Substitutions in a minibinder designed against dihydrofolate reductase

Target, dihydrofolate reductase from Bacteria candidate phyla: MNISLIAAMSLQGVIGKDNQLPWHYPEDLKYFRAKTLGHTVVMGRNTFLSLGKPLPKRRNIVLTSNPLPGVECYLNKEDFLAAYRGEGHPDDEEVFVIGGAAAYQSFLADAKRIYLTLVKKEYQGDTYFPAFESDFDLISRDERGELDFLVYERKVF

Starting binder: QLFKKIRFLVWAAPAGPYNTKDAIKYLEDAIKELDELKKNETPENKKKIEEYKKVLEEFLEEEKKQ

Folding the sequences together gives this model.
């Protein structure tokens, strides 16, 4: 199992304001769908509530102390990982953490890869992507207008 | 509210070899829904909705090729 974080952030690291994205970039939605489709996605309670229902064609996992009907829930990261590893998935199976900030922070230590869309503008927000660059190397940059699609991988020492 | 719904339509768009007719149907319906949603919107929001619509149209073309 390879854990990846996937996020979009502003120049200042903003990932949200009032539980919403402060911007409109359809190319980022296209990228997100392309990466996550057919995979397991893991999210916090508020991220799921913002979606309103599970994303089709993906196994949706919600981390919450108050289980929700209609979606697979675990109390925390450790309970999810124990269950997932017990299921015998391929060693190279990619699991995507799709937010919010608490989920990114919780999984950062376990992540092998970060898919990060950089919105090359400043936005005010209340939610930020965690500091990560001391442990990760940039391995790819795809510049597309106002967006850079960055891929980071965990440093190997 | 409005863009949360639209973002979900884009994210939920199906793909795959076994359900191409269902994927095309979904995409055609989603495109029609965006056209309905923009009828009562400001010019700025109509422009944003058109950008999302272009993504769905690209998905539709990909499904029709396969």
């Amino acid at each position: 199992m390879n854990i990846s974080l996937i996020a979009a952030m502003s120049l200042q690291g903003v990932i949200g304001k009032d539980n919403q994205l402060p911007w409109h970039y359809p190319e980022d939605l296209k990228y997100f769908r392309a990466k996550t489709l057919g995979h397991t996605v893991v999210m916090g309670r508020n991220t799921f509530l913002s979606l309103g229902k599970p994303l089709p064609k993906r196994r949706n996992i919600v981390l919450t102390s108050n289980p929700l009907p209609g979606v697979e829930c675990y109390l925390n990261k450790e309970d999810f990982l124990a269950a997932y590893r017990g299921e015998g998935h391929p060693d190279d199976e990619e699991v995507f953490v799709i937010g919010g900030a608490a989920a990114y922070q919780s999984f950062l230590a376990d992540a092998k890869r970060i898919y990060l869309t950089l919105v090359k503008k400043e936005y005010q927000g209340d939610t930020y992507f965690p500091a990560f660059e001391s442990d990760f190397d940039l391995i790819s940059r795809d510049e597309r207008g106002e967006l850079d699609f960055l891929v980071y991988e965990r440093k190997v020492f | 509210q409005l863009f949360k719904k639209i973002r979900f339509l884009v994210w939920a768009a199906p793909a795959g070899p076994y359900n191409t007719k269902d994927a095309i149907k979904y995409l055609e319906d989603a495109i029609k829904e965006l056209d309905e949603l923009k009828k009562n919107e400001t010019p700025e929001n109509k422009k944003k909705i058109e950008e999302y619509k272009k993504v769905l149209e690209e998905f539709l073309e990909e499904e029709k090729k396969q």

All structures and binding effects described here were inferred by computation, not observed in experiments.

1. A15D made the modelled interface deteriorate sharply. The binder's loop residue A15 had only grazed target R33 and L37, whereas the aspartate lay against L37. A carboxylate is a poor partner for a leucine, but this small change in contacts did not readily explain so large a loss. The starting design remained the parent.

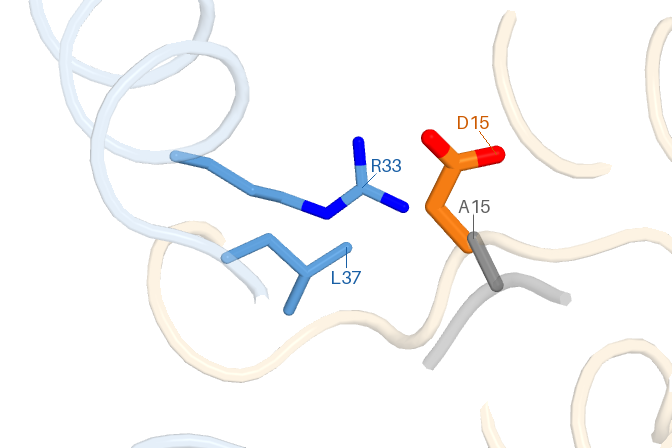
A15D beside target R33 and L37, with the old side chain in gray, the new one in orange and target residues in blue. Dashes in these pictures mark polar contacts in a single prediction; the discussion ignores those that don't recur across predictions.

2. With F8I and E51M together, predicted affinity fell steeply. In the parent, F8 in binder helix 1 had rested on target K53, P54 and L55, and E51 in helix 3 on target P26. The variant could not be placed reliably on the target and was discarded. A short, branched isoleucine may have failed to cover the loop that the ring had spanned, although the two substitutions were not separated.

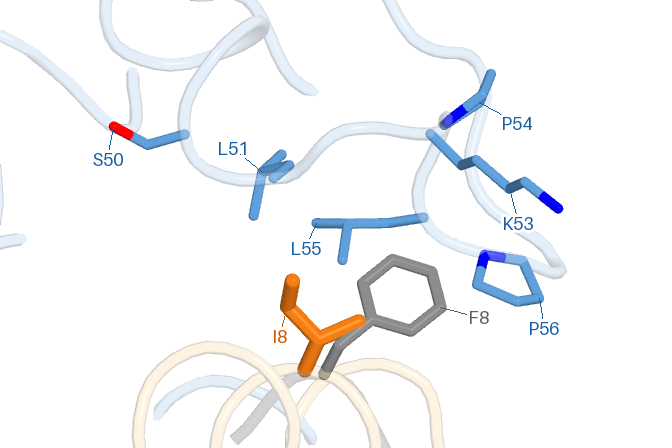
F8I with target S50, L51 and K53 to P56.

3. Computed binding went far down with E51Y and Y52Q, adjacent substitutions in helix 3. Binder E51 had touched target P26, while Y52 had hydrogen-bonded to H24 and lain against P26 and L29. No dependable binding geometry emerged, and the parent was retained. Glutamine can form hydrogen bonds but lacks tyrosine's broad nonpolar face, a plausible cause of the loss alongside the added bulk at position 51.

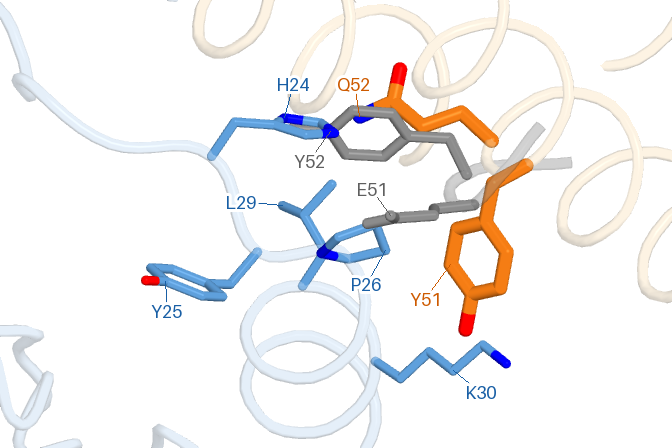
E51Y and Y52Q near target H24 to P26, L29 and K30.

4. F59L raised predicted affinity, and the variant became the parent. Leucine in helix 3 lay against target K30 and R33, as phenylalanine had. Elsewhere, binder E62 gained a salt bridge to K30, and binder K4 lost contact with target Q20. The smaller side chain may have fitted the nonpolar stems of K30 and R33 while letting the lysine reach E62.

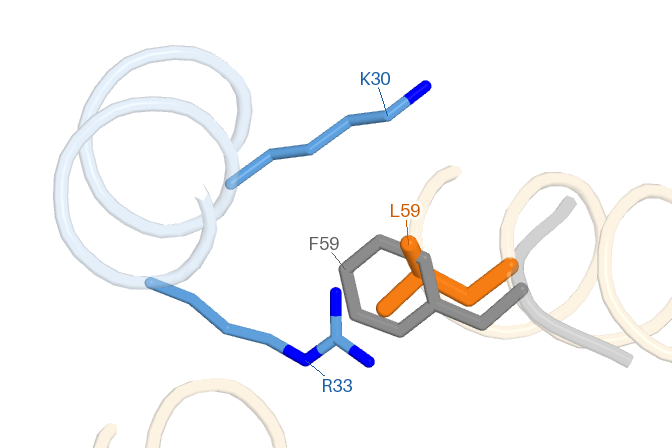
F59L against target K30 and R33.

5. The pair F8Y and E51M improved the modelled interface greatly, and both were carried forward. Binder Y8 stayed on target K53 and L55 and hydrogen-bonded to the backbone of P54, giving up the packing that F8 had made with P54 and P56. M51 touched target P26 as E51 had, with a less polar side chain that probably suited proline better. Binder W11 also exchanged target L55 for L21. Neither substitution could be credited alone, but the contrast with variant 2, made on an earlier parent, suggested that position 8 needed its ring.

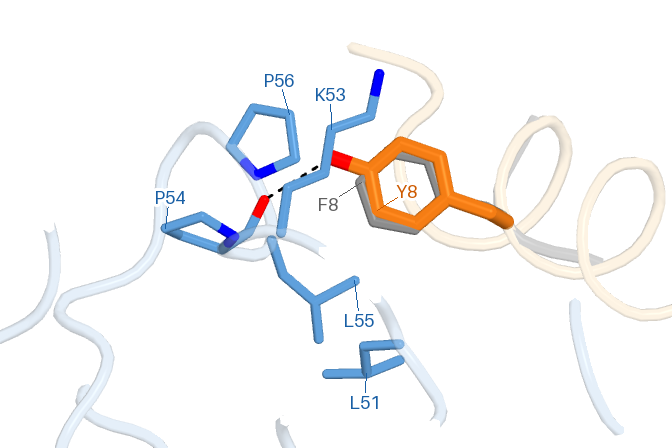
F8Y with target L51 and K53 to P56.

6. R7Q combined with P14A sent computed binding down sharply. R7 in binder helix 1 had hydrogen-bonded to the backbone of target L21 and W23 while lying along L21 and L29. The backbone of binder loop residue P14 had hydrogen-bonded to target R33. The variant's position on the target was uncertain, and it was dropped. Glutamine's shorter reach, a loop loosened by the loss of proline, or both could have been responsible.

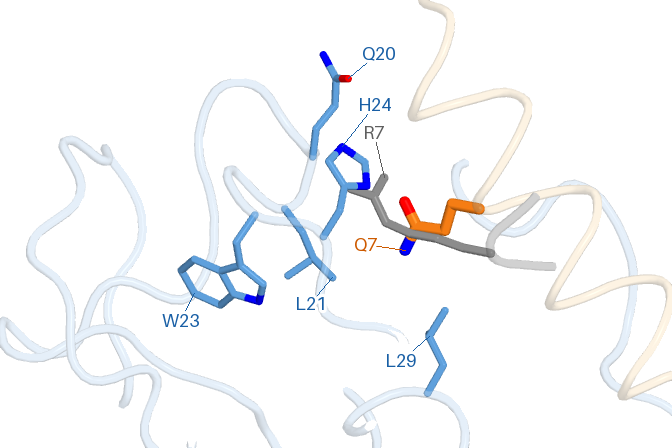
R7Q near target Q20, L21, W23, H24 and L29.

7. A15D, repeated on the current parent, left predicted affinity essentially unchanged and was not adopted. Again, the alanine's marginal contact with target R33 and L37 gave way to aspartate resting on L37. The contacts did not explain the difference from variant 1, and the effect evidently depended on the rest of the binder or on variation in the modelling.

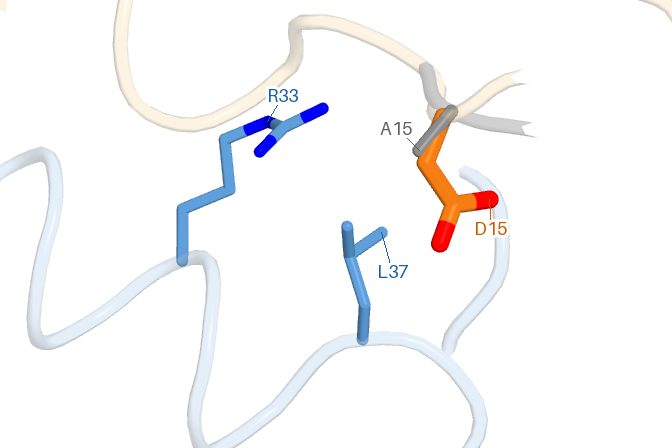
A15D next to target R33 and L37.

8. Computed binding went up with W11I and D22E, which defined the next parent. In helix 1, W11 had contacted target L21, L29, F32 and L51. Isoleucine kept L29 and F32, lost L21 and L51, and added L55, while the backbone hydrogen bond to target R58 persisted. In helix 2, D22 had lacked a stable partner, but the longer glutamate formed a salt bridge with target K57. The gain could have come from this charge pair, from a compact side chain fitting the hydrophobic patch, or from both.

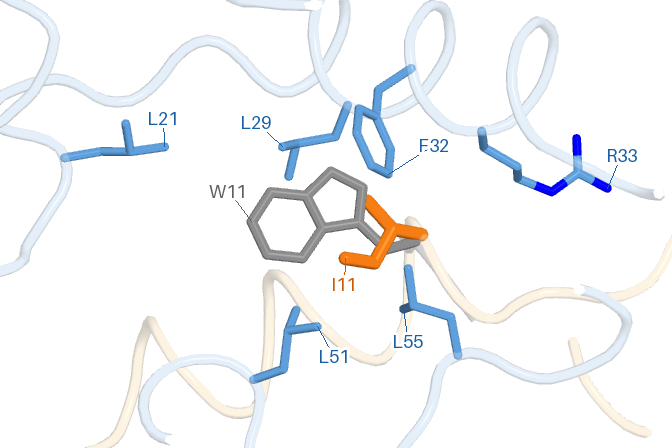
W11I among target L21, L29, F32, R33, L51 and L55.

9. The modelled interface deteriorated severely with R7K and E58R, and neither was kept. Binder R7 had lain on target L21 and L29 and hydrogen-bonded to the W23 backbone. E58 in helix 3 had paired with target K30 while sitting near the like-charged E27. No trustworthy complex was obtained. Lysine preserved the charge at position 7 but not arginine's flat, hydrogen-bonding guanidinium group, which may have mattered, though the charge reversal at 58 could also have contributed.

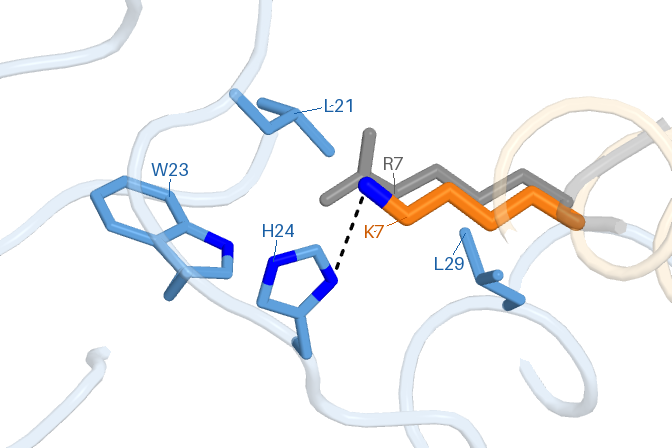
R7K near target L21, W23, H24 and L29.

10. Predicted affinity fell with V55E and E58R, so the parent stood. In helix 3, E55 kept the valine's contacts with target P26 and K30 and added a salt bridge to K30. R58 lost the glutamate's bridge to K30 and found no lasting partner. The charge pair had thus merely moved, perhaps at the cost of placing a carboxylate where nonpolar valine had covered the proline.

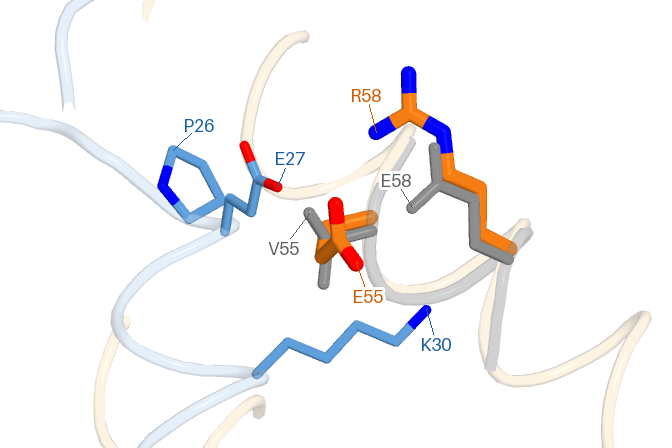
V55E and E58R with target P26, E27 and K30.

11. Y8Q together with E58D caused a large drop in computed binding and was rejected. Binder Q8 only brushed target L51, K53, P54 and L55, replacing the tyrosine's packing and its hydrogen bond to the P54 backbone. The shorter D58 no longer paired with target K30 but remained near E27. Binder R7 gained a hydrogen bond to target H24, while the bridge from binder E22 to target K57 disappeared. Removing the ring again accompanied a large loss, though unrelieved repulsion at 58 may have added to it.

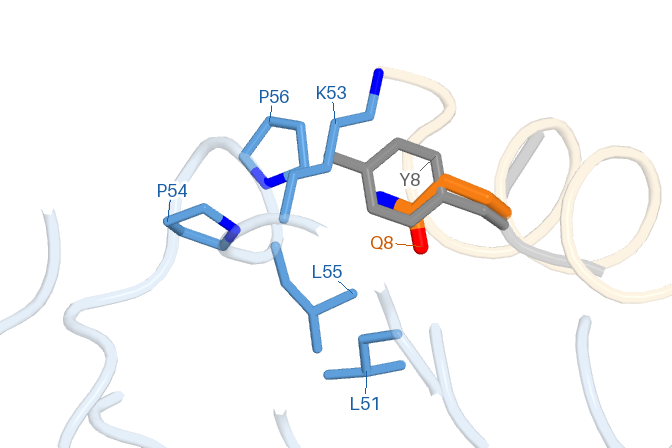
Y8Q with target L51 and K53 to P56.

12. With A12T and A13G, the modelled interface deteriorated markedly. Binder A12, at the end of helix 1, had touched target P56, and A13 in the following loop had both packed against target R33 and hydrogen-bonded to it through the backbone. The variant had no well-defined placement and was set aside. Branched threonine is less suited to a helix and glycine adds flexibility, so either might have disturbed this closely fitted turn.

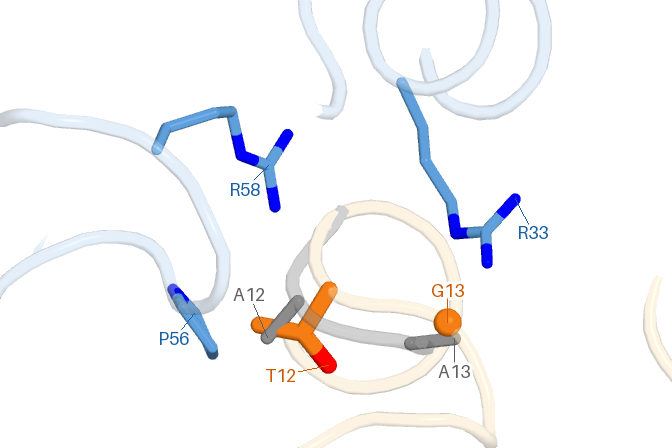
A12T and A13G near target R33, P56 and R58.

13. Y8F made no appreciable difference to predicted affinity, and tyrosine was retained. Phenylalanine lost the hydrogen bond to the backbone of target P54 but kept K53 and L55 and added L51. The ring therefore seemed more important than the hydroxyl, which hinted that M51 had contributed to the gain in variant 5.

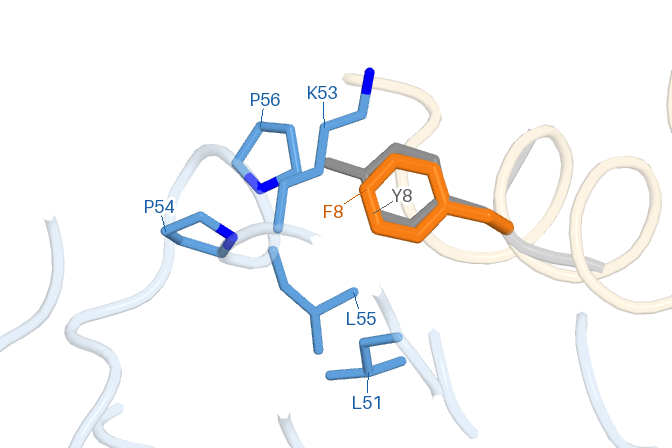
Y8F with target L51 and K53 to P56.

14. Computed binding went down steeply for R7Q with A13G, leaving the parent in place. Binder Q7 stayed on target L29 and hydrogen-bonded to H24, but lost the arginine's contacts with L21 and the W23 backbone. G13 scarcely met target R33, which alanine had both touched and hydrogen-bonded. Binder F3, P14 and E22 also lost their links to target H24, R33 and K57, respectively. New contacts from binder V10 to target K30 and from the A12 backbone to target R58 did not compensate, and binder K47 approached the like-charged target K121. Such scattered changes suggested that the whole binder had shifted.

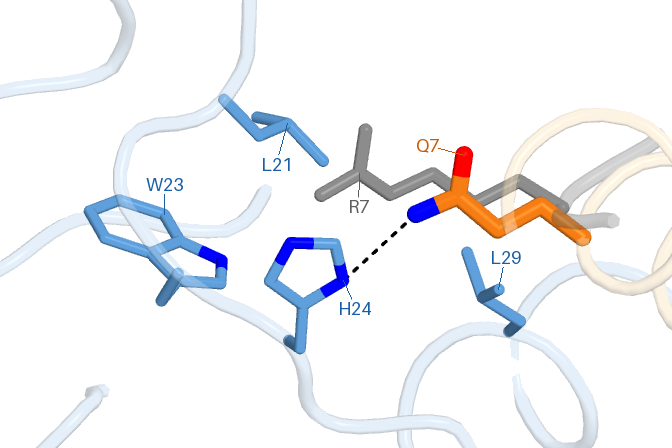
R7Q beside target L21, W23, H24 and L29.

15. I11Y and A12Y lowered predicted affinity drastically and were not retained. Binder I11 had rested on target L29, F32 and L55, with a backbone hydrogen bond to R58, and A12 had touched P56. The complex could not be modelled with confidence. Since position 11 had earlier accommodated tryptophan, crowding at 12 or a polar hydroxyl in the hydrophobic patch seemed likelier causes than size at 11 alone.

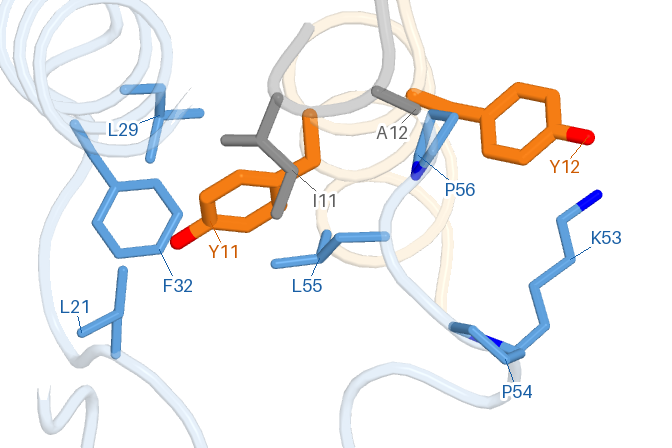
I11Y and A12Y with target L21, L29, F32 and K53 to P56.

16. The modelled interface was about as good with I11M and E62Y as without them, and the parent was kept. Binder M11 preserved the contacts with target L29 and F32 and the backbone bond to R58, but lost L55. In helix 3, Y62 gave up the salt bridge to target K30 and made no persistent contact. Unless the effects cancelled, position 11 tolerated another nonpolar side chain and the bridge from E62 was dispensable.

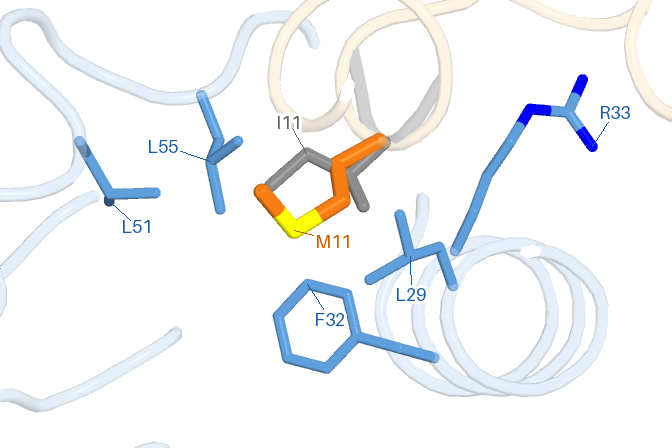
I11M among target L29, F32, R33, L51 and L55.

17. E58K left computed binding roughly level and was not taken forward. Binder E58 had paired with target K30 despite the nearby E27, whereas lysine paired with E27 instead. With opposite charges adjacent on the target, one salt bridge apparently substituted for the other.

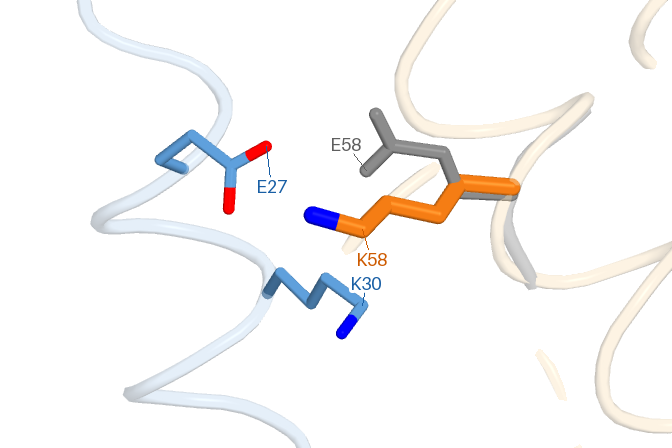
E58K with target E27 and K30.

The best design overall was variant 8, which carried F8Y, W11I, D22E, E51M and F59L. Its interface was modelled with confidence, and its predicted affinity was far above that of the starting binder.

Final binder: QLFKKIRYLVIAAPAGPYNTKEAIKYLEDAIKELDELKKNETPENKKKIEMYKKVLEELLEEEKKQ

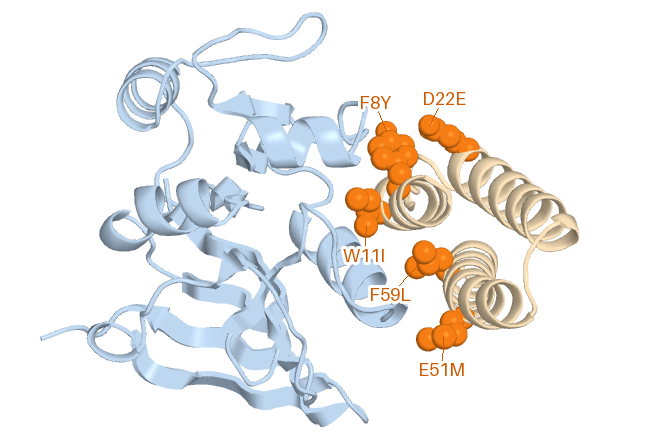
The final complex, with the target in pale blue, the binder in pale orange and side chains that differ from the start as orange spheres.

In binder helix 1, the predictions favored arginine at 7 against target L21, L29 and the W23 backbone, an aromatic ring at 8 on K53 and L55, and a nonpolar side chain at 11 on L29 and F32. They favored retaining the compact A12, A13 and P14 turn beside target P56 and R33. In helix 3, the preferred set was M51, Y52, V55 and L59, presenting largely nonpolar surfaces to target H24, P26, L29 and the stems of K30 and R33. Glutamate at binder position 22 offered a partner for target K57, while the charges at 58 and 62 appeared more negotiable. The predictions argued against replacing R7, removing the ring at 8 or 52, enlarging A12, introducing glycine at 13 or placing an acid at 55, although each of these was tested only alongside another substitution.